# Side-chain replacements in a nanobody against a MazG-like domain

The target was a bacterial NTP pyrophosphohydrolase MazG-like domain-containing protein.

Target sequence: MNKKTVSINELIKVCYAIARSKGWWDRRRSDAELIALMHSELSEALEALREHKPKEELAEELADCCIRIFDYCGRKKIDLERAILKKIEKNKNRPYRHGNKKY

Starting nanobody, numbered sequentially like the target: QVQLQESGGGLVQPGGSLRLSCAASGSIFALVRMGWYRQTPGNQRELVATIKYYGSTKYADSLKGRFTISRENAENTVYLQMNSLKPEDTAIYYCKYKVMTPNFSAERYWGQGTQVTVSS

Structure prediction before any mutation:
């Protein structure tokens, strides 16, 4: 079984390339509409849970949300991978809340 | 504020075909999903098919292969192509749109319904 590691930057490139090839960026849409469509995929995921759908359907809706975020970042030239890595490092260094540490 | 209108229903013989359409009037901020449901007397509405923006589709298992949902990309119109119709497909068919508002609330709208009757 051949497996390759796929980076977030690679996924962003693929998602944006597909979206362009299908004409999804030919119509102008506001950033507000695009963000709302990301929310909509989480709304679909919540419906799947409430309706007791198989885990596969939940995974599809979560994947749809990620794809919309990646496509948006590709179009808008947002370095999401770097942003995620910075947040992970920041979170590793957060004080434990019960320890009463500052900074 | 969104109003939906179905058309294309009617009487058809077994084995025949019909194409339903549903058009939206009013302002839609973000269209999430369109779909078709059907209802016989005394029963709950059941899913027929749904379609998301740019073409992802889902169908009721028993109807896959006979019915095809599609949409106009430039318009808020959804279609249901129904082939190889059987008497058990007789029902009122409703379109349903799910939209997202600028306040990030989901809203759902139903059409008035169109009768499909399959009889010999």
């Amino acid at each position: 079984m051949n497996k390759k590691t796929v980076s977030i930057n690679e996924l962003i490139k693929v998602c944006y390339a597909i979206a362009r090839s299908k004409g999804w960026w030919d119509r102008r849409r506001s950033d507000a509409e695009l963000i709302a469509l990301m929310h909509s995929e989480l709304s679909e995921a919540l419906e799947a849970l409430r309706e007791h759908k198989p885990k596969e359907e939940l995974a599809e809706e979560l994947a749809d949300c990620c794809i919309r975020i990646f496509d948006y970042c590709g179009r808008k030239k947002i370095d999401l991978e770097r942003a995620i890595l910075k947040k992970i490092e920041k979170n590793k260094n957060r004080p434990y809340r019960h320890g009463n540490k500052k900074y | 504020q969104v109003q939906l209108q179905e058309s294309g229903g009617g009487l058809v013989q077994p084995g025949g075909s019909l194409r339903l359409s549903c058009a939206a009037s009013g302002s839609i901020f973000a269209l999430v999903r369109m779909g078709w449901y059907r209802q016989t007397p005394g029963n709950q509405r059941e899913l027929v098919a749904t379609i998301k923006y740019y073409g992802s589709t889902k169908y009721a298992d028993s109807l896959k292969g006979r019915f095809t949902i599609s949409r106009e990309n430039a318009e808020n119109t959804v279609y249901l192509q129904m082939n190889s119709l059987k008497p058990e497909d007789t029902a009122i068919y409703y379109c349903k749109y799910k939209v997202m508002t600028p306040n990030f609330s989901a809203e759902r709208y139903w059409g008035q319904g169109t009768q499909v009757t399959v009889s010999s």

All structures and binding changes here were computed from predicted interfaces, not measured.

## CDR2 and CDR3

Round 1 combined Y54F, K98H and M100I, and engagement with the target likely faded. Binder Y54 had rested on target W24, and M100 on target A36, H39 and S40. K98 had hydrogen-bonded to target S43 and formed salt bridges with E44 and E47, which a shorter, mostly neutral histidine would struggle to keep. No reliable pose emerged, so the cause stayed open, and the starting design remained the template.

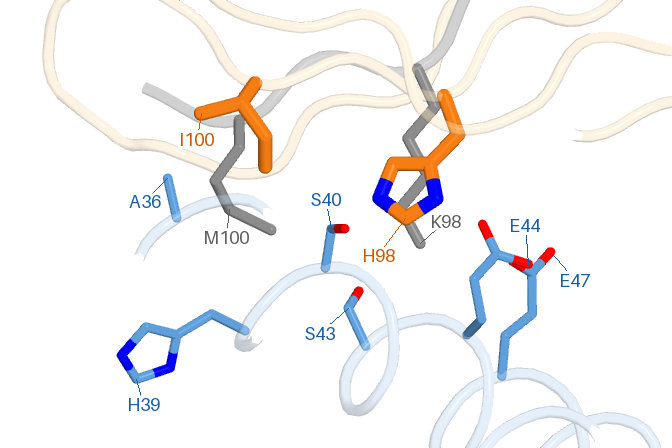
Binder M100I and K98H beside target H39, S40, E44 and E47, with old side chains gray, new ones orange and target residues blue. Each close-up shows one of several predicted models, with close polar atoms joined by dashes; the text goes by what most predictions agree on, which may be fewer bonds.

Round 2 brought Y53L and R108Y, and the model predicted tighter binding. Binder Y53 had packed against target R29 and hydrogen-bonded to it, whereas leucine only grazed its neighbours. At binder 108, a salt bridge to target E47 became a hydrogen bond. These contacts did not explain the gain, but both replacements entered the template.

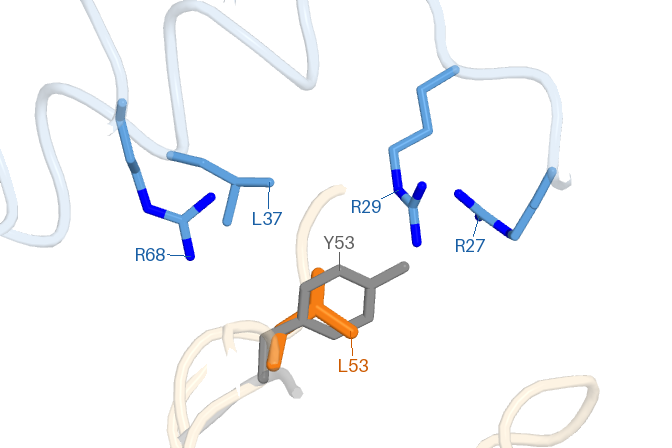
Binder Y53L near target R27, R29, L37 and R68.

With L31S, V32L and Y54T in round 3, binding was expected to fall far below the template's. Binder L31 had brushed target L37, and V32 had sat against target S40. Y54 had leaned on target W24 and R68 while hydrogen-bonding to D71, a reach that threonine probably lacked. The variant could not be placed with confidence and was dropped.

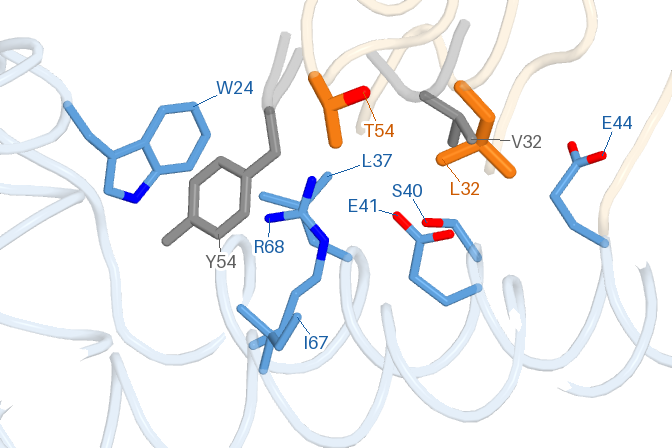
Binder Y54T and V32L with target W24, S40 and R68.

Round 4 tried L53S alone, which was predicted to come out about level with the template. Serine exchanged leucine's glancing contacts for a hydrogen bond to target R68, suggesting that the position did not need a hydrophobic group. The template kept leucine.

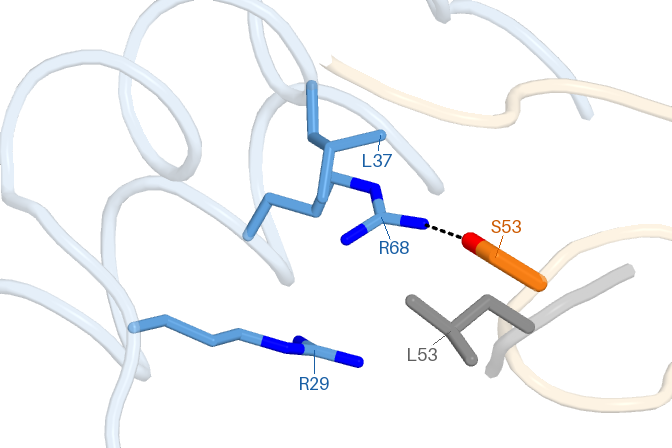
Binder L53S beside target R29, L37 and R68.

In round 5, Y54R likely strengthened engagement. Arginine preserved the packing on target W24 and R68 and turned the hydrogen bond to target D71 into a salt bridge, while binder L53 settled against target L37. The new charge pair apparently outweighed the cost of sitting near the positive R68. R54 joined the template.

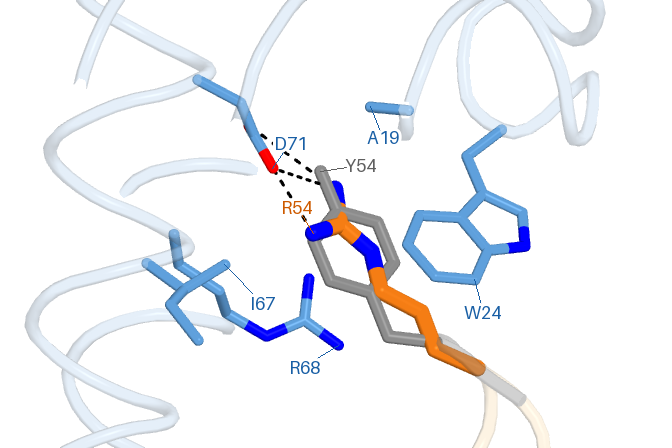
Binder Y54R among target W24, I67, R68 and D71.

## Around target W24, R68 and D71

Round 6 paired R33P with R54E, and predicted binding was far looser. Binder R33 had formed salt bridges with target E44 and E47, which proline could not do, and glutamate at binder 54 risked repelling target D71. Without a dependable pose, both explanations remained inferences. The template stood.

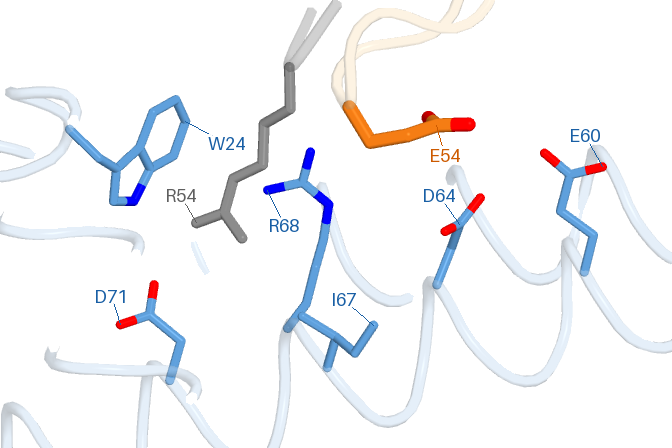
Binder R54E near target W24, D64, R68 and D71.

Round 7 introduced R54Y, T101G and Y108R, and expected binding dropped sharply. Tyrosine packed broadly but offered target D71 a hydrogen bond in place of the salt bridge. Binder 108 regained its salt bridge to target E47, and binder 101 had no stable contact either way. Elsewhere, binder M100 shifted off target H39. Undoing round 5 plausibly contributed, and none of the three was kept.

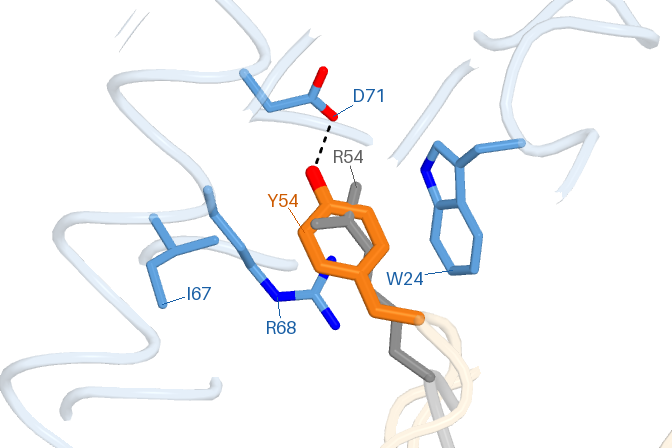
Binder R54Y against target W24, I67, R68 and D71.

The round 8 variant, with V32T, L53D and R54M, was predicted to trail the template by a wide margin. Threonine kept valine's contact with target S40 and added L37. Aspartate left target L37 for a salt bridge with R68, but lay close to the similarly charged target E41. Methionine still packed on target W24 and R68, with nothing for D71. Either charge change could have hurt, and the template was unchanged.

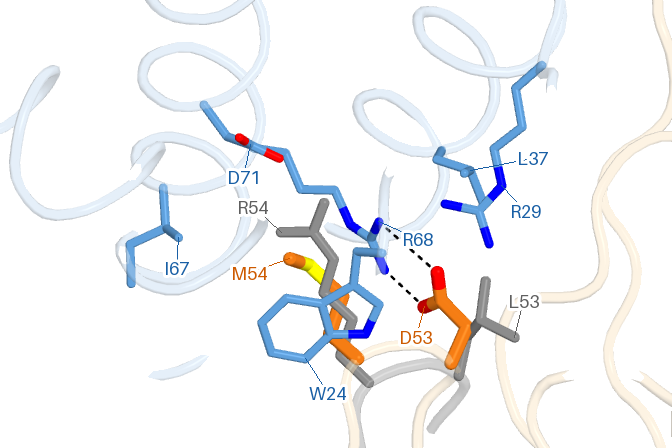
Binder R54M and L53D with target W24, L37, R68 and D71.

Round 9 made M34Q, L53S and K58R, and modelled engagement intensified. Binder 34 had no lasting target contact before or after, and serine again hydrogen-bonded to target R68. Binder K58 had paired with target E57 and E61; arginine paired with E57 and E60 and also packed on E57. Its broad charged group may have suited this acidic cluster, though it was never tried alone. All three were carried forward.

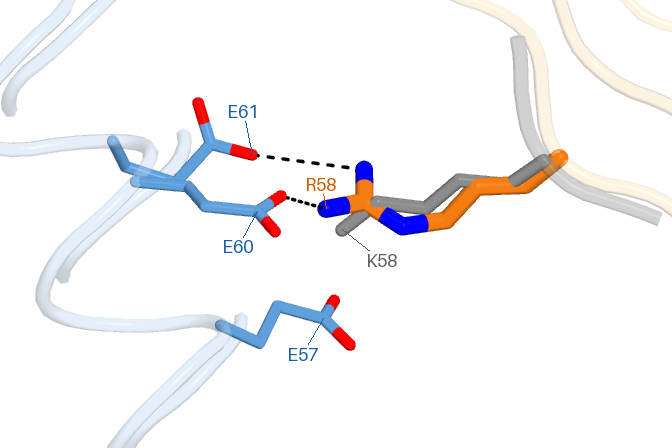
Binder K58R facing target E57, E60 and E61.

In round 10, R54L alone was predicted to loosen binding greatly. Leucine still packed on target W24 and R68, and binder S53 picked up W24, but the salt bridge to target D71 disappeared. Together with round 5, this suggested that packing needed the support of a positive charge here. The template retained arginine.

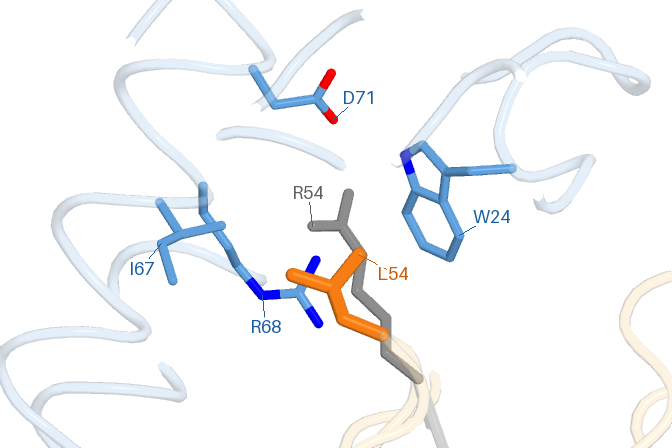
Binder R54L beside target W24, R68 and D71.

With F29I, R54Y and Y108R in round 11, binding was expected to decrease steeply. Binder F29 had covered target A32, E33 and A36, and the smaller isoleucine missed E33. As in round 7, binder 54 traded its salt bridge to target D71 for a hydrogen bond, while binder 108 made the opposite trade at target E47. The shared pair was a plausible cause, and the variant was set aside.

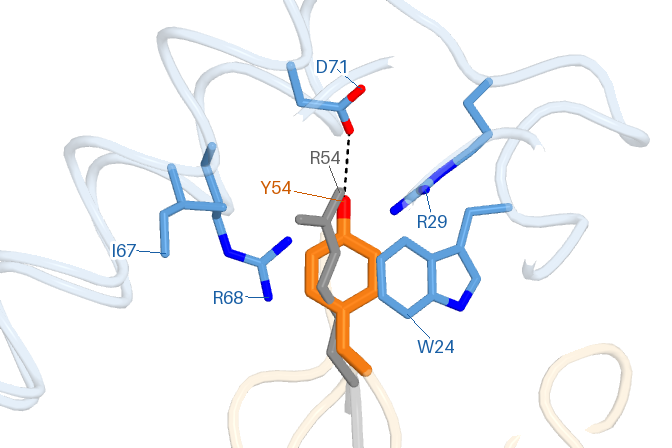
Binder R54Y with target W24, R29, R68 and D71.

## The target helix from A32 to E47

Round 12 tried K98R, M100V and A106S, predicted to land far behind the template. Arginine kept the salt bridges to target E44 and E47 but lost lysine's hydrogen bond to S43. Where methionine had lain across target H39 and S40, valine merely brushed A36. Serine gave up alanine's faint contact with target S43, and binder F104 slipped off target H39. A looser fit along the helix seemed the likely problem, and the template stayed.

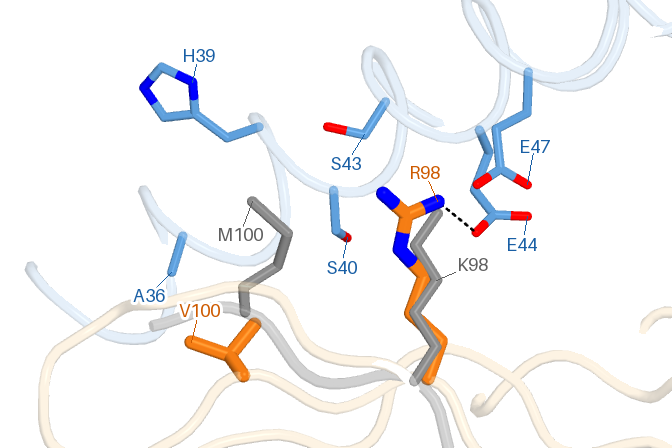
Binder K98R and M100V along target A36, H39, S40, S43, E44 and E47.

In round 13, V32S, F104A and A106P likely increased engagement. Serine only skimmed target S40 and E44, where valine had packed. Alanine held target H39 but surrendered phenylalanine's contacts with I35 and A36. Proline, like the alanine before it, just reached target S43, and binder R33 gained packing on target E44. Proline may have stiffened CDR3, but the contacts gave no clear explanation. All three became part of the template.

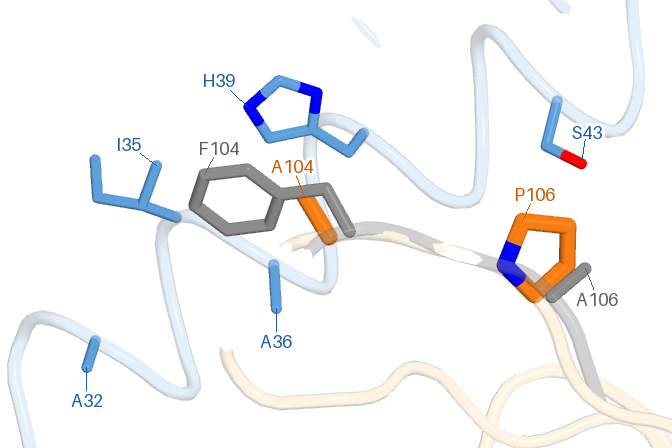
Binder F104A and A106P near target I35, A36, H39 and S43.

Round 14 isolated R33Y, and the model predicted looser binding. Tyrosine still packed on target E44 but lost the salt bridges to E44 and E47. A new bridge from binder E75 to target R29 apparently did not compensate. This acidic patch seemed to want a positive partner, and R33 remained.

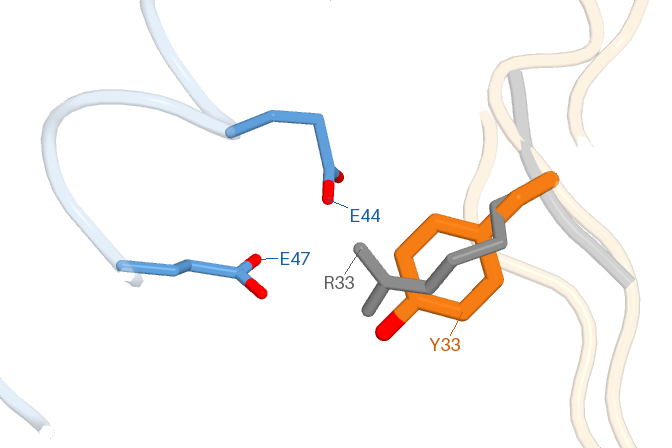
Binder R33Y facing target E44 and E47.

When round 15 combined L31V with R33Y, expected binding fell a long way below the template's. Valine, like leucine, hardly met target L37, and tyrosine again forfeited both salt bridges. Binder E75 paired with target R27 and R29, while binder R58 lost a bridge to target E61. The larger drop implicated L31V, perhaps through the shape of CDR1. Neither replacement was kept.

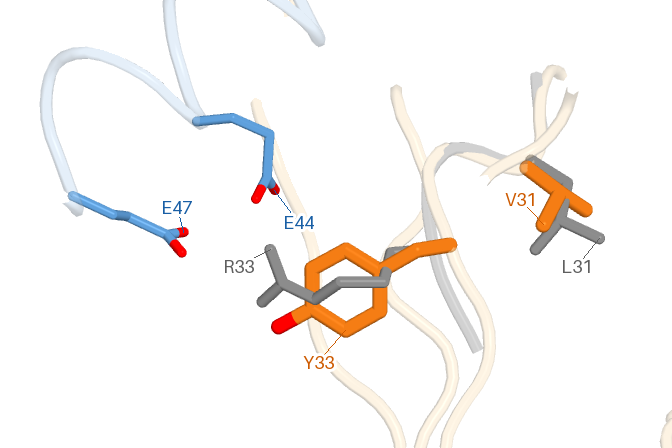
Binder R33Y and L31V, with target E44 and E47.

Round 16 brought F29W, S32V and R33P, predicted to fall well short of the template. Tryptophan may have crowded target A32, E33 and A36, where phenylalanine had fitted. Valine restored the original residue near target S40, and proline removed the charge facing target E44 and E47. As in round 6, which also included R33P, no trustworthy pose appeared. The template held.

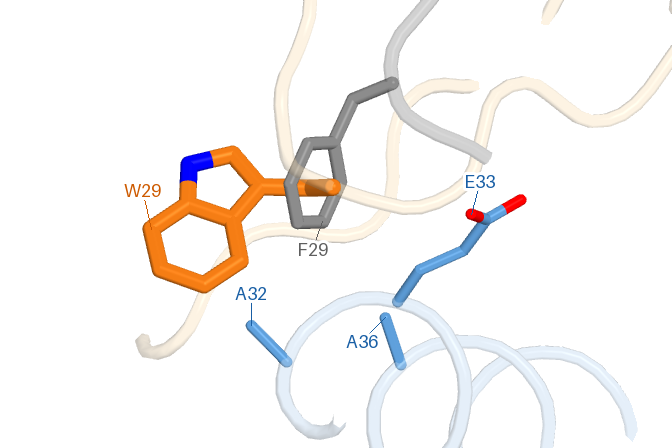
Binder F29W by target A32, E33 and A36.

## Around target L37 and E41

With A30R, K52H and S53E in round 17, engagement likely weakened greatly. Arginine traded alanine's packing on target L37 for a salt bridge to target E33. Glutamate replaced serine's hydrogen bond to target R68 with bridges to target R29 and R68. Binder K52 had paired with target E41, E61 and D64, but histidine reached only E41, without a salt bridge. Binder F29 also lost target A32 and A36, and binder R33 swapped target E47 for E61. The new charge pairs apparently could not offset these losses, and the variant was dropped.

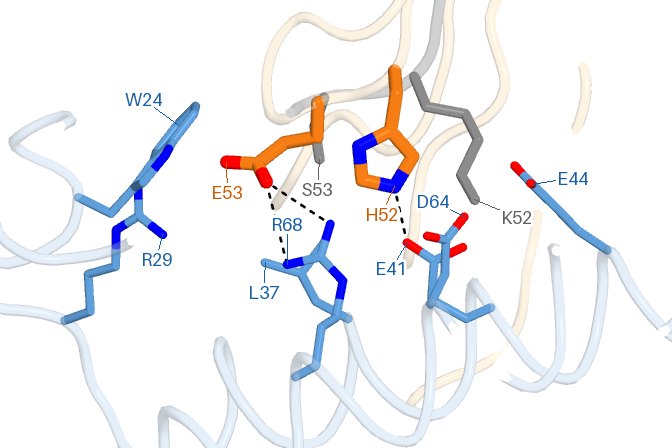
Binder K52H and S53E among target R29, L37, E41, D64 and R68.

## What the target wanted

The best design was the round 13 template, with a confidently modelled interface and far better predicted binding than the start. Its net replacements were V32S, M34Q, Y53S, Y54R, K58R, F104A, A106P and R108Y.

Final sequence: QVQLQESGGGLVQPGGSLRLSCAASGSIFALSRQGWYRQTPGNQRELVATIKSRGSTRYADSLKGRFTISRENAENTVYLQMNSLKPEDTAIYYCKYKVMTPNASPEYYWGQGTQVTVSS

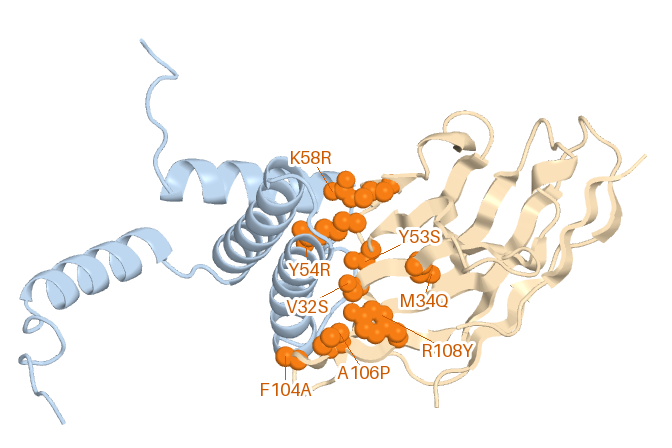
The final complex, with the target pale blue, the binder pale orange and side chains that differ from the start as orange spheres.

The predictions favored long, positive side chains against this acidic surface. Single replacements supported binder R54, which packed on target W24 and R68 while pairing with D71, and binder R33, facing target E44 and E47. With evidence only from combined replacements, they also favored binder K52 at target E41, E61 and D64, binder R58 at target E57, E60 and E61, and binder K98 at target S43, E44 and E47.

Along the target helix, the favored design packed with binder F29, A30 and M100, while a small alanine sufficed at 104. Serine or leucine suited binder 53, and tyrosine at binder 108 offered target E47 a hydrogen bond.

The predictions argued most directly against leucine at binder 54 and tyrosine at 33, each of which kept packing but sacrificed charge. More tentatively, they disfavored proline at binder 33, acids at 53 or 54, histidine at 52 or 98, and shorter branched residues at 100.